Designing a minibinder against a YbjN domain-containing protein

The target is a YbjN domain-containing protein from a Chlamydiota bacterium.

Target sequence: MGRKKRAVSIPLNQNALLQFLNQKDFHPLFQKETDQTYLVMNIGEYEVPLFFLIRSENSLLQTLAYLPYQLQEKTLGETARLLHLLNKELDMPGFGLDEKEDLMFYRCVIPCVDGKISEELLLTYISCTRLACETFMGAIGTILSGSASIDELLKGKNE

Starting binder sequence: SNKSEIIIGMMDLASGLRDVLKGGDNVKEKIEEALDKVKEIKKQVKDRPILMKIQNKIEDVLERMLKNPDDEEIKEELKDVRNEMIGQIGSV

Every structure and binding outcome here is predicted by computation, and none is measured.

1. What does Ser1→Asp do at the binder's N-terminus? The mutant ranks worse than the starting sequence, which remains the parent. Ser1 hydrogen-bonds to the backbone of target Glu101 and, through its own backbone, to target Asp102, while Asp1 holds no lasting contact. A negative charge is probably unwelcome beside these acidic residues.

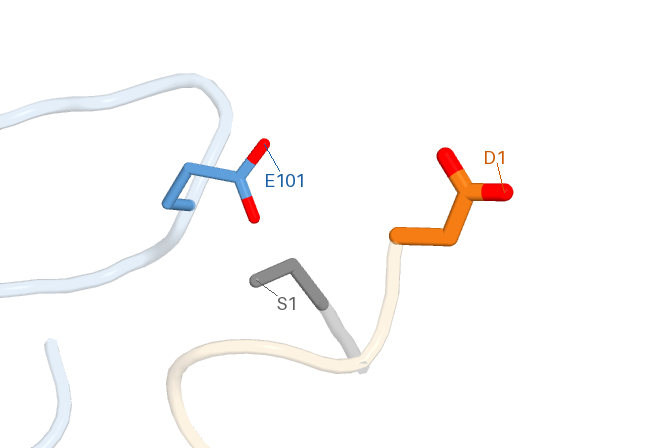
Ser1→Asp near target Glu101, with the old binder laid onto the new pose, the old side chain gray, the new one orange and target residues blue. Throughout, dashed lines are the polar contacts of just the one model drawn; a bond that most other predictions lack is treated as absent in the text.

2. How does the binder respond to Ser4→Gly in helix 1? Predicted affinity is higher, and this mutant becomes the parent sequence. Ser4 hydrogen-bonds to target Gln70 and the Glu101 backbone, whereas Gly4 only grazes Glu101 and Leu103, and binder Ser1 loses its original hydrogen bonds. In exchange, the backbones of binder Lys3 and Glu84 bond to target Glu101 and Gln31 respectively, and binder Met11 reaches target Pro49. Removing the side chain may let the helix settle more favorably.

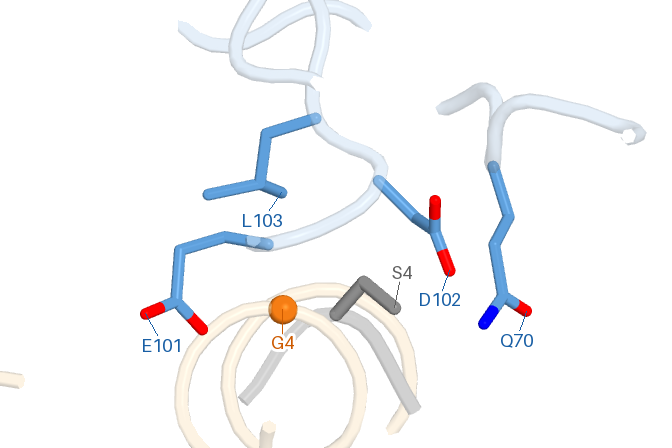
Ser4→Gly with target Gln70, Glu101, Asp102 and Leu103.

3. What comes of Lys3→Glu + Gln88→Glu? The pair ranks far worse than the parent sequence and is dropped. Glu3 keeps the backbone bond to target Glu101 but loses the lysine's contact with Leu103 and brings like charges together. In helix 4, Glu88 gains a hydrogen bond to target Gln31 but lies near Glu33. Repulsion at either site could explain the loss.

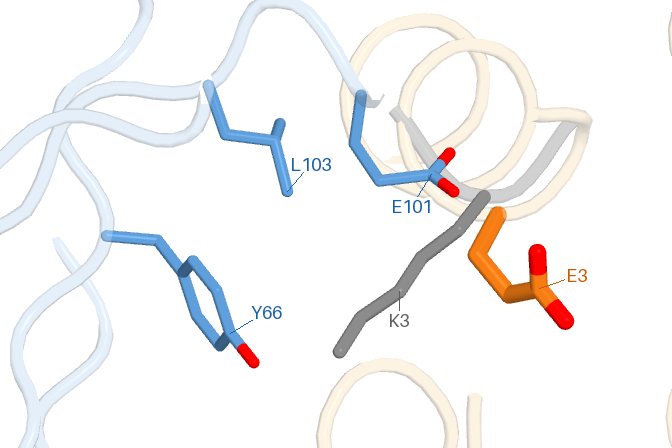
Lys3→Glu with target Tyr66, Glu101 and Leu103.

4. Where does Glu5→Asp + Met11→Gln leave helix 1? Predicted affinity is much lower, so the parent sequence stays. Met11 nestles among target Pro49, Tyr66 and Pro68; Gln11 still meets Pro68 and bonds to the Tyr66 backbone, but leaves Pro49. Asp5 gains a hydrogen bond to target Gln70, while the salt bridge from binder Arg18 to target Glu47 disappears. The new hydrogen bonds may not repay the lost nonpolar contact, though neither mutation is tested alone.

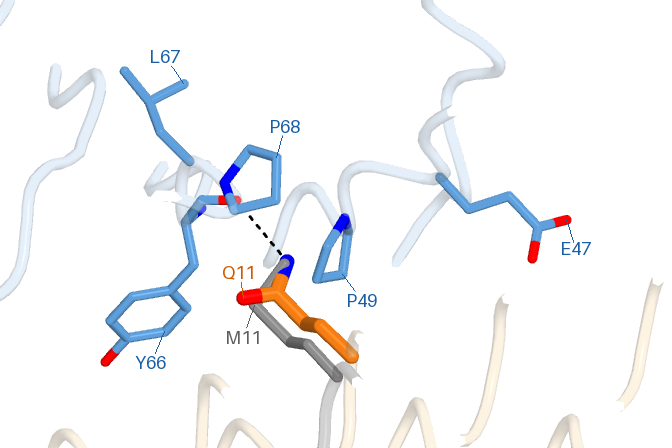
Met11→Gln with target Pro49, Tyr66, Leu67 and Pro68.

5. What happens with Arg18→Glu + Ile86→Val? This mutant is predicted to diminish binding sharply and is set aside. In the parent sequence, Arg18 pairs with target Glu47 and Ile86, in helix 4, rests against target Tyr38. The mutant cannot be placed reliably, so its contacts are unknown. A reversed charge facing Glu47 is a plausible cause, but the smaller valine may contribute.

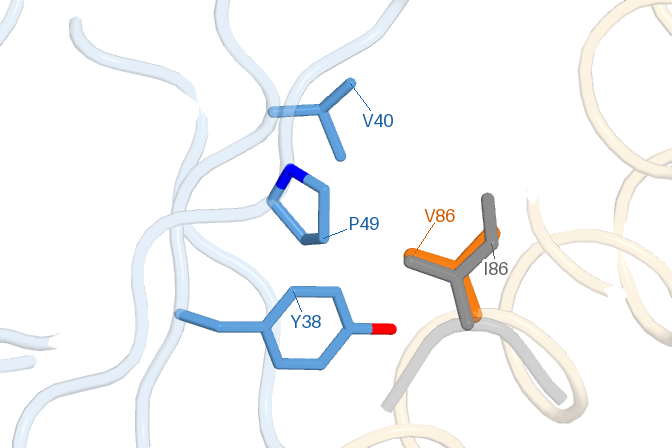
Ile86→Val with target Tyr38, Val40 and Pro49.

6. And what about Arg18→Lys on its own? It ranks about level with the parent sequence, which is kept. Lys18 still lies against target Glu47 but does not form the salt bridge. That particular bond thus seems dispensable when a long, positive side chain remains.

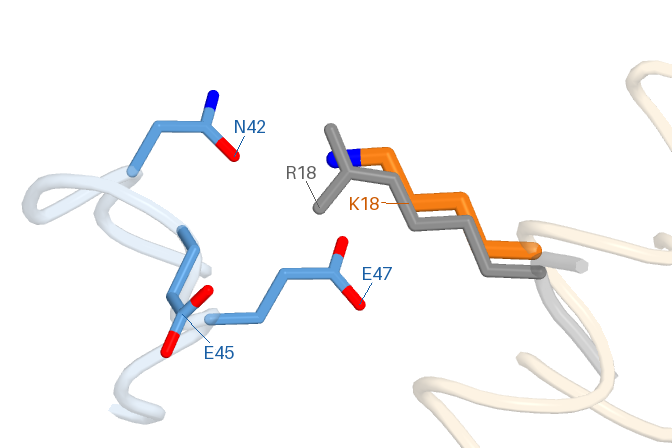
Arg18→Lys with target Asn42, Glu45 and Glu47.

7. How does Ile89→His fare near the end of helix 4? The mutant ranks far worse and is discarded. Ile89 sits against the rings of target Phe51 and Tyr66, and with histidine no dependable arrangement emerges. As this is a single mutation, position 89 is responsible, probably because a polar ring is a poor substitute for a branched hydrocarbon on this aromatic patch.

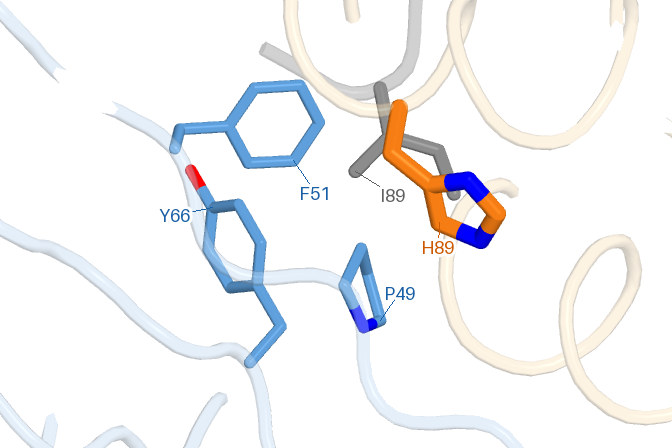
Ile89→His with target Pro49, Phe51 and Tyr66.

8. What follows from Ser1→Arg? Predicted affinity is essentially unchanged, and the parent sequence stands. Ser1 here has a hydrogen bond to target Glu101, and Arg1 makes no persistent contact. Aspartate also lost contact but ranked worse, which points to charge as the difference, although that comparison used an earlier parent.

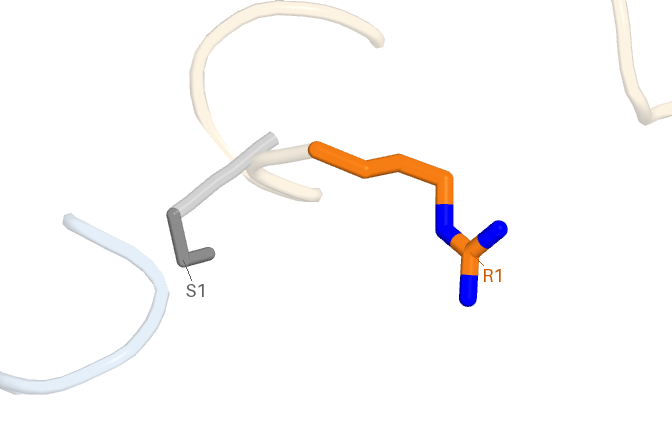
Ser1→Arg with the old binder laid onto the new pose and no target residue close enough to draw.

9. What is the effect of Ile86→Arg + Gly87→Arg? Predicted affinity is far lower, and neither mutation is kept. In the parent sequence, Ile86 leans on target Tyr38 and the Gly87 backbone hydrogen-bonds to the same residue. The mutant's placement is uncertain. Bulky, charged side chains may not fit where helix 4 runs so close to the target's strands.

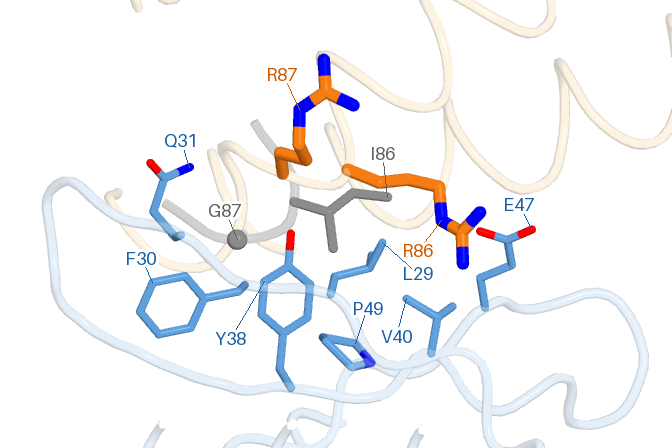
Ile86→Arg + Gly87→Arg with target residues including Leu29, Gln31, Tyr38 and Val40.

10. How does Lys3→Arg + Arg18→Asn compare with the parent sequence? It ranks far worse and goes no further. Arg3 keeps the backbone bond to target Glu101 and adds a hydrogen bond to Tyr66, but gives up Leu103. Short, neutral Asn18 hardly reaches target Glu47, and binder Glu84 loses its bond to target Gln31. Either mutation could carry the cost.

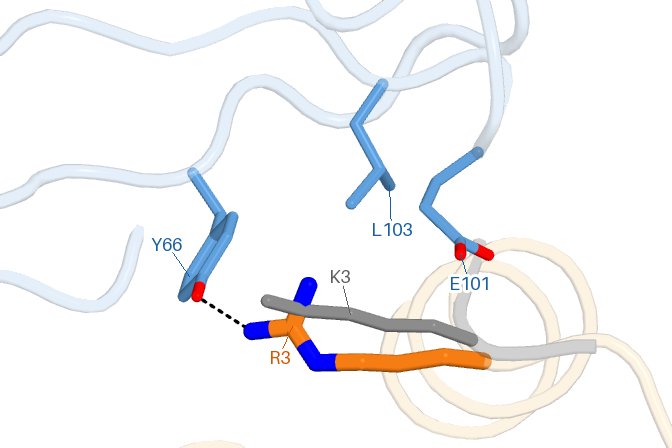
Lys3→Arg with target Tyr66, Glu101 and Leu103.

11. What does Arg18→Ile do by itself? It is predicted to diminish binding greatly, so arginine stays. Ile18 only brushes target Glu47, and farther away binder Ile8 parts from target Pro68 and binder Glu84 from target Gln31. Since lysine is tolerated without a salt bridge, position 18 appears to need reach, positive charge or both.

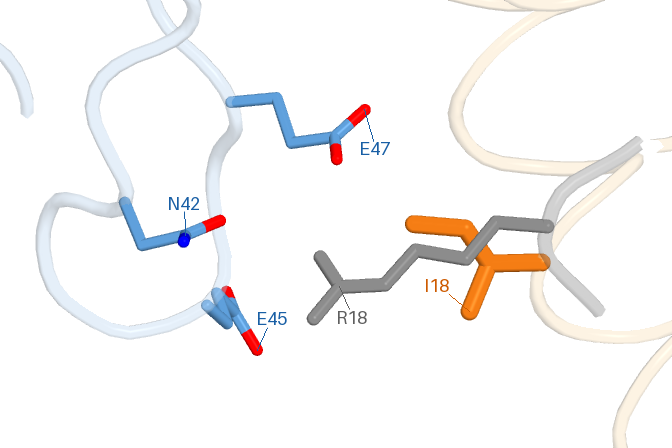
Arg18→Ile with target Asn42, Glu45 and Glu47.

12. What about Ile50→Leu + Ile86→Glu? The parent sequence is retained, as this pair ranks far worse. Ile50, in helix 3, has only a glancing contact with target Glu33, while Ile86 lies against target Tyr38. The prediction offers no trustworthy complex for the mutant. Pressing a carboxylate onto that aromatic ring seems the likelier problem, but the mutations are not separated.

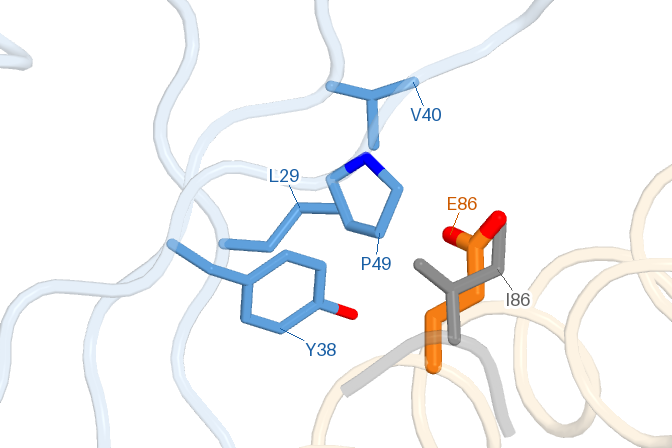
Ile86→Glu with target Leu29, Tyr38, Val40 and Pro49.

13. How does helix 4 take Arg82→Met? Predicted affinity barely moves, and the mutation is not adopted. The salt bridge from Arg82 to target Glu47 goes, Met82 finds no stable partner, and binder Lys3 and Glu84 lose their backbone bonds. Gains along helix 1 may compensate: Met11 meets target Leu67, Ala14 meets target Glu47, and Ser15 bonds to the backbone of target Glu45.

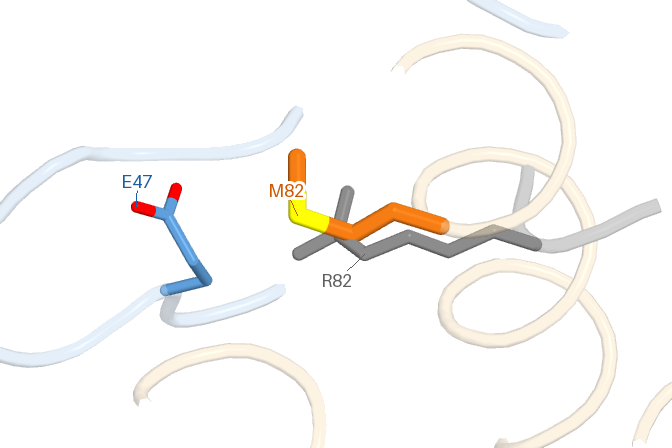
Arg82→Met with target Glu47.

14. What difference does Met11→Leu make? The mutant ranks much the same as the parent sequence, which carries on. Leu11 keeps contact with target Pro49 and Pro68 but not Tyr66. A nonpolar side chain of similar size that spans the prolines appears to be enough.

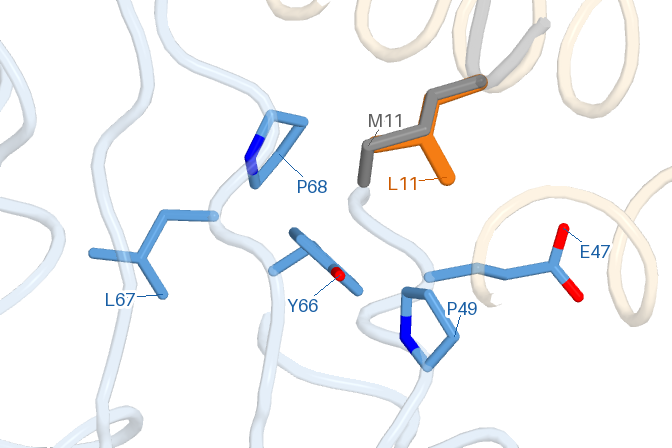
Met11→Leu with target Pro49, Tyr66, Leu67 and Pro68.

15. And Ala14→Leu, a turn farther along helix 1? Predicted affinity is lower, so alanine remains. Leu14, like Ala14, scarcely meets target Glu47. Binder Met11 trades target Pro49 for Leu67, binder Ile86 picks up Pro49, and binder Glu84 loses its bond to target Gln31. The extra bulk may nudge the interface without adding useful contact, though these shifts do not clearly explain the loss.

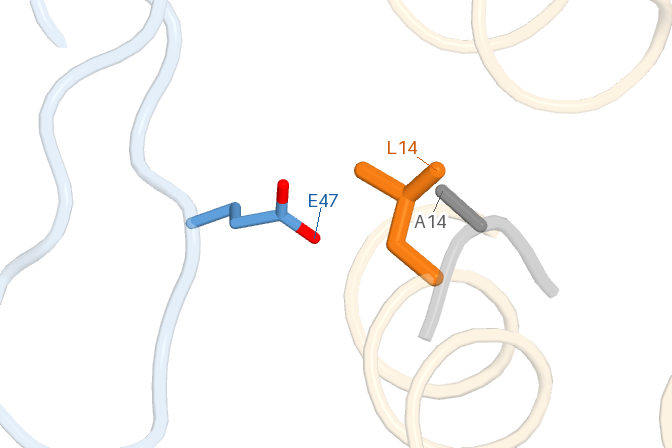
Ala14→Leu with target Glu47.

16. What results from Ile8→Val + Gln88→Leu? The pair is predicted to boost binding and becomes the new parent sequence. Val8 keeps the isoleucine's contacts with target Pro68 and Tyr69 and adds Gln70, while binder Met11 gains target Leu67. Leu88 settles against target Gln31 and Glu33, which Gln88 only skimmed. A closer fit at either site could account for the gain.

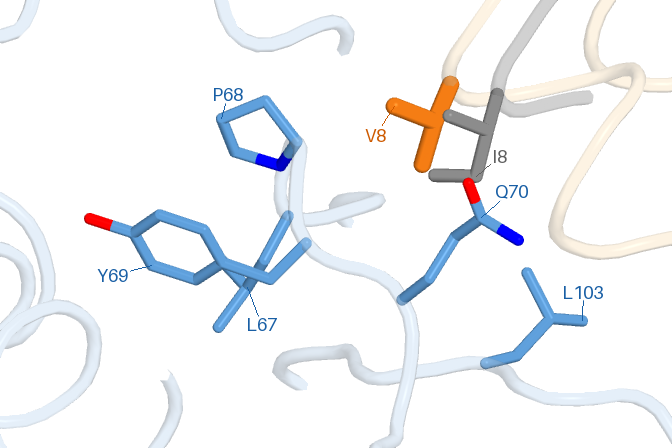
Ile8→Val with target residues including Pro68, Tyr69 and Gln70.

17. Where does Met11→Phe + Glu84→Phe land? It ranks far worse, leaving the parent sequence in place. There, Met11 fits against target Tyr66, Leu67 and Pro68, and the Glu84 backbone bonds to target Gln31. No convincing binding mode is found for the mutant. A rigid ring may be too large for a site that accepts methionine and leucine, but Phe84 could also be responsible.

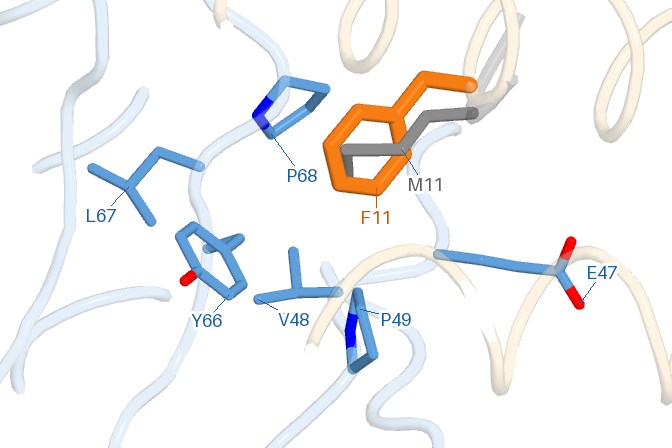
Met11→Phe with target residues including Pro49, Tyr66, Leu67 and Pro68.

18. What does Ile50→Leu + Arg82→Lys bring? Predicted affinity is higher, and both mutations are carried forward. Leu50 makes fuller contact with target Glu33, and Lys82 keeps the salt bridge to target Glu47 while also lying against it. Binder Arg18 gives up its own bridge to Glu47 and bonds to the backbone of target Gly44. Binder Ser15 bonds to the target's Glu45 backbone, and binder Met11 adds target Val48. The benefit cannot be assigned to one mutation, but it suggests that Glu86 caused the loss in mutant 12, which also had Leu50.

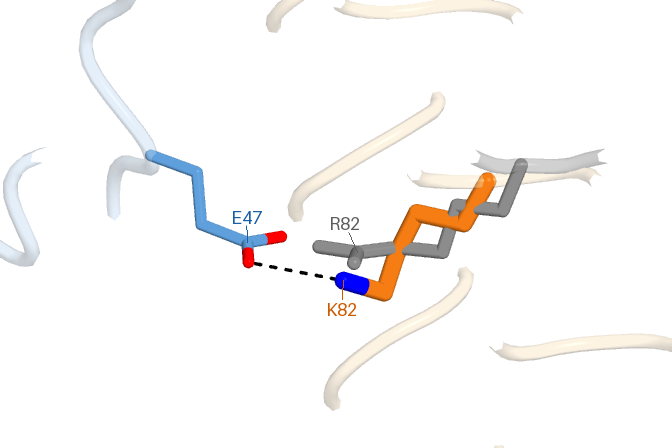
Arg82→Lys with target Glu47.

The best design overall carries Ser4→Gly + Ile8→Val + Ile50→Leu + Arg82→Lys + Gln88→Leu. It ranks far better than the start, and its interface is predicted with confidence.

Final binder sequence: SNKGEIIVGMMDLASGLRDVLKGGDNVKEKIEEALDKVKEIKKQVKDRPLLMKIQNKIEDVLERMLKNPDDEEIKEELKDVKNEMIGLIGSV

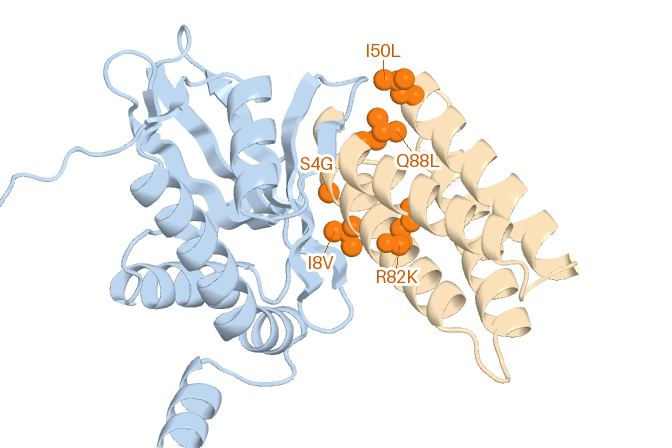
The whole final complex, with the target pale blue, the binder pale orange and the side chains that differ from the start as orange spheres.

What, then, does this target want from a binder? The predictions favor aliphatic side chains from helices 1 and 4 over the target's Pro49, Phe51, Tyr66 and Pro68. That means methionine or leucine at binder position 11 and isoleucine at 89, flanked by Ile7 and Val8. Ile86 also seems worth keeping, although it is only ever changed alongside another residue.

Around that core, the predictions favor a close fit and long, positive side chains near the target's acidic residues. Glycine at binder position 4 lets its backbone bond to target Glu101, with Lys3 alongside. Position 18 suits arginine or lysine near target Glu45 and Glu47, even without a salt bridge. Lys82 pairs with Glu47, though methionine is tolerated there, and Leu50 and Leu88 meet target Glu33; support for these three comes from paired mutations.

The predictions disfavor aspartate at binder position 1, leucine at 14, isoleucine at 18 and histidine at 89. With less certainty, since the evidence comes from double mutants, they also argue against acidic residues at 3, 18 and 88, glutamine or phenylalanine at 11, and charged or bulky replacements at 86 and 87.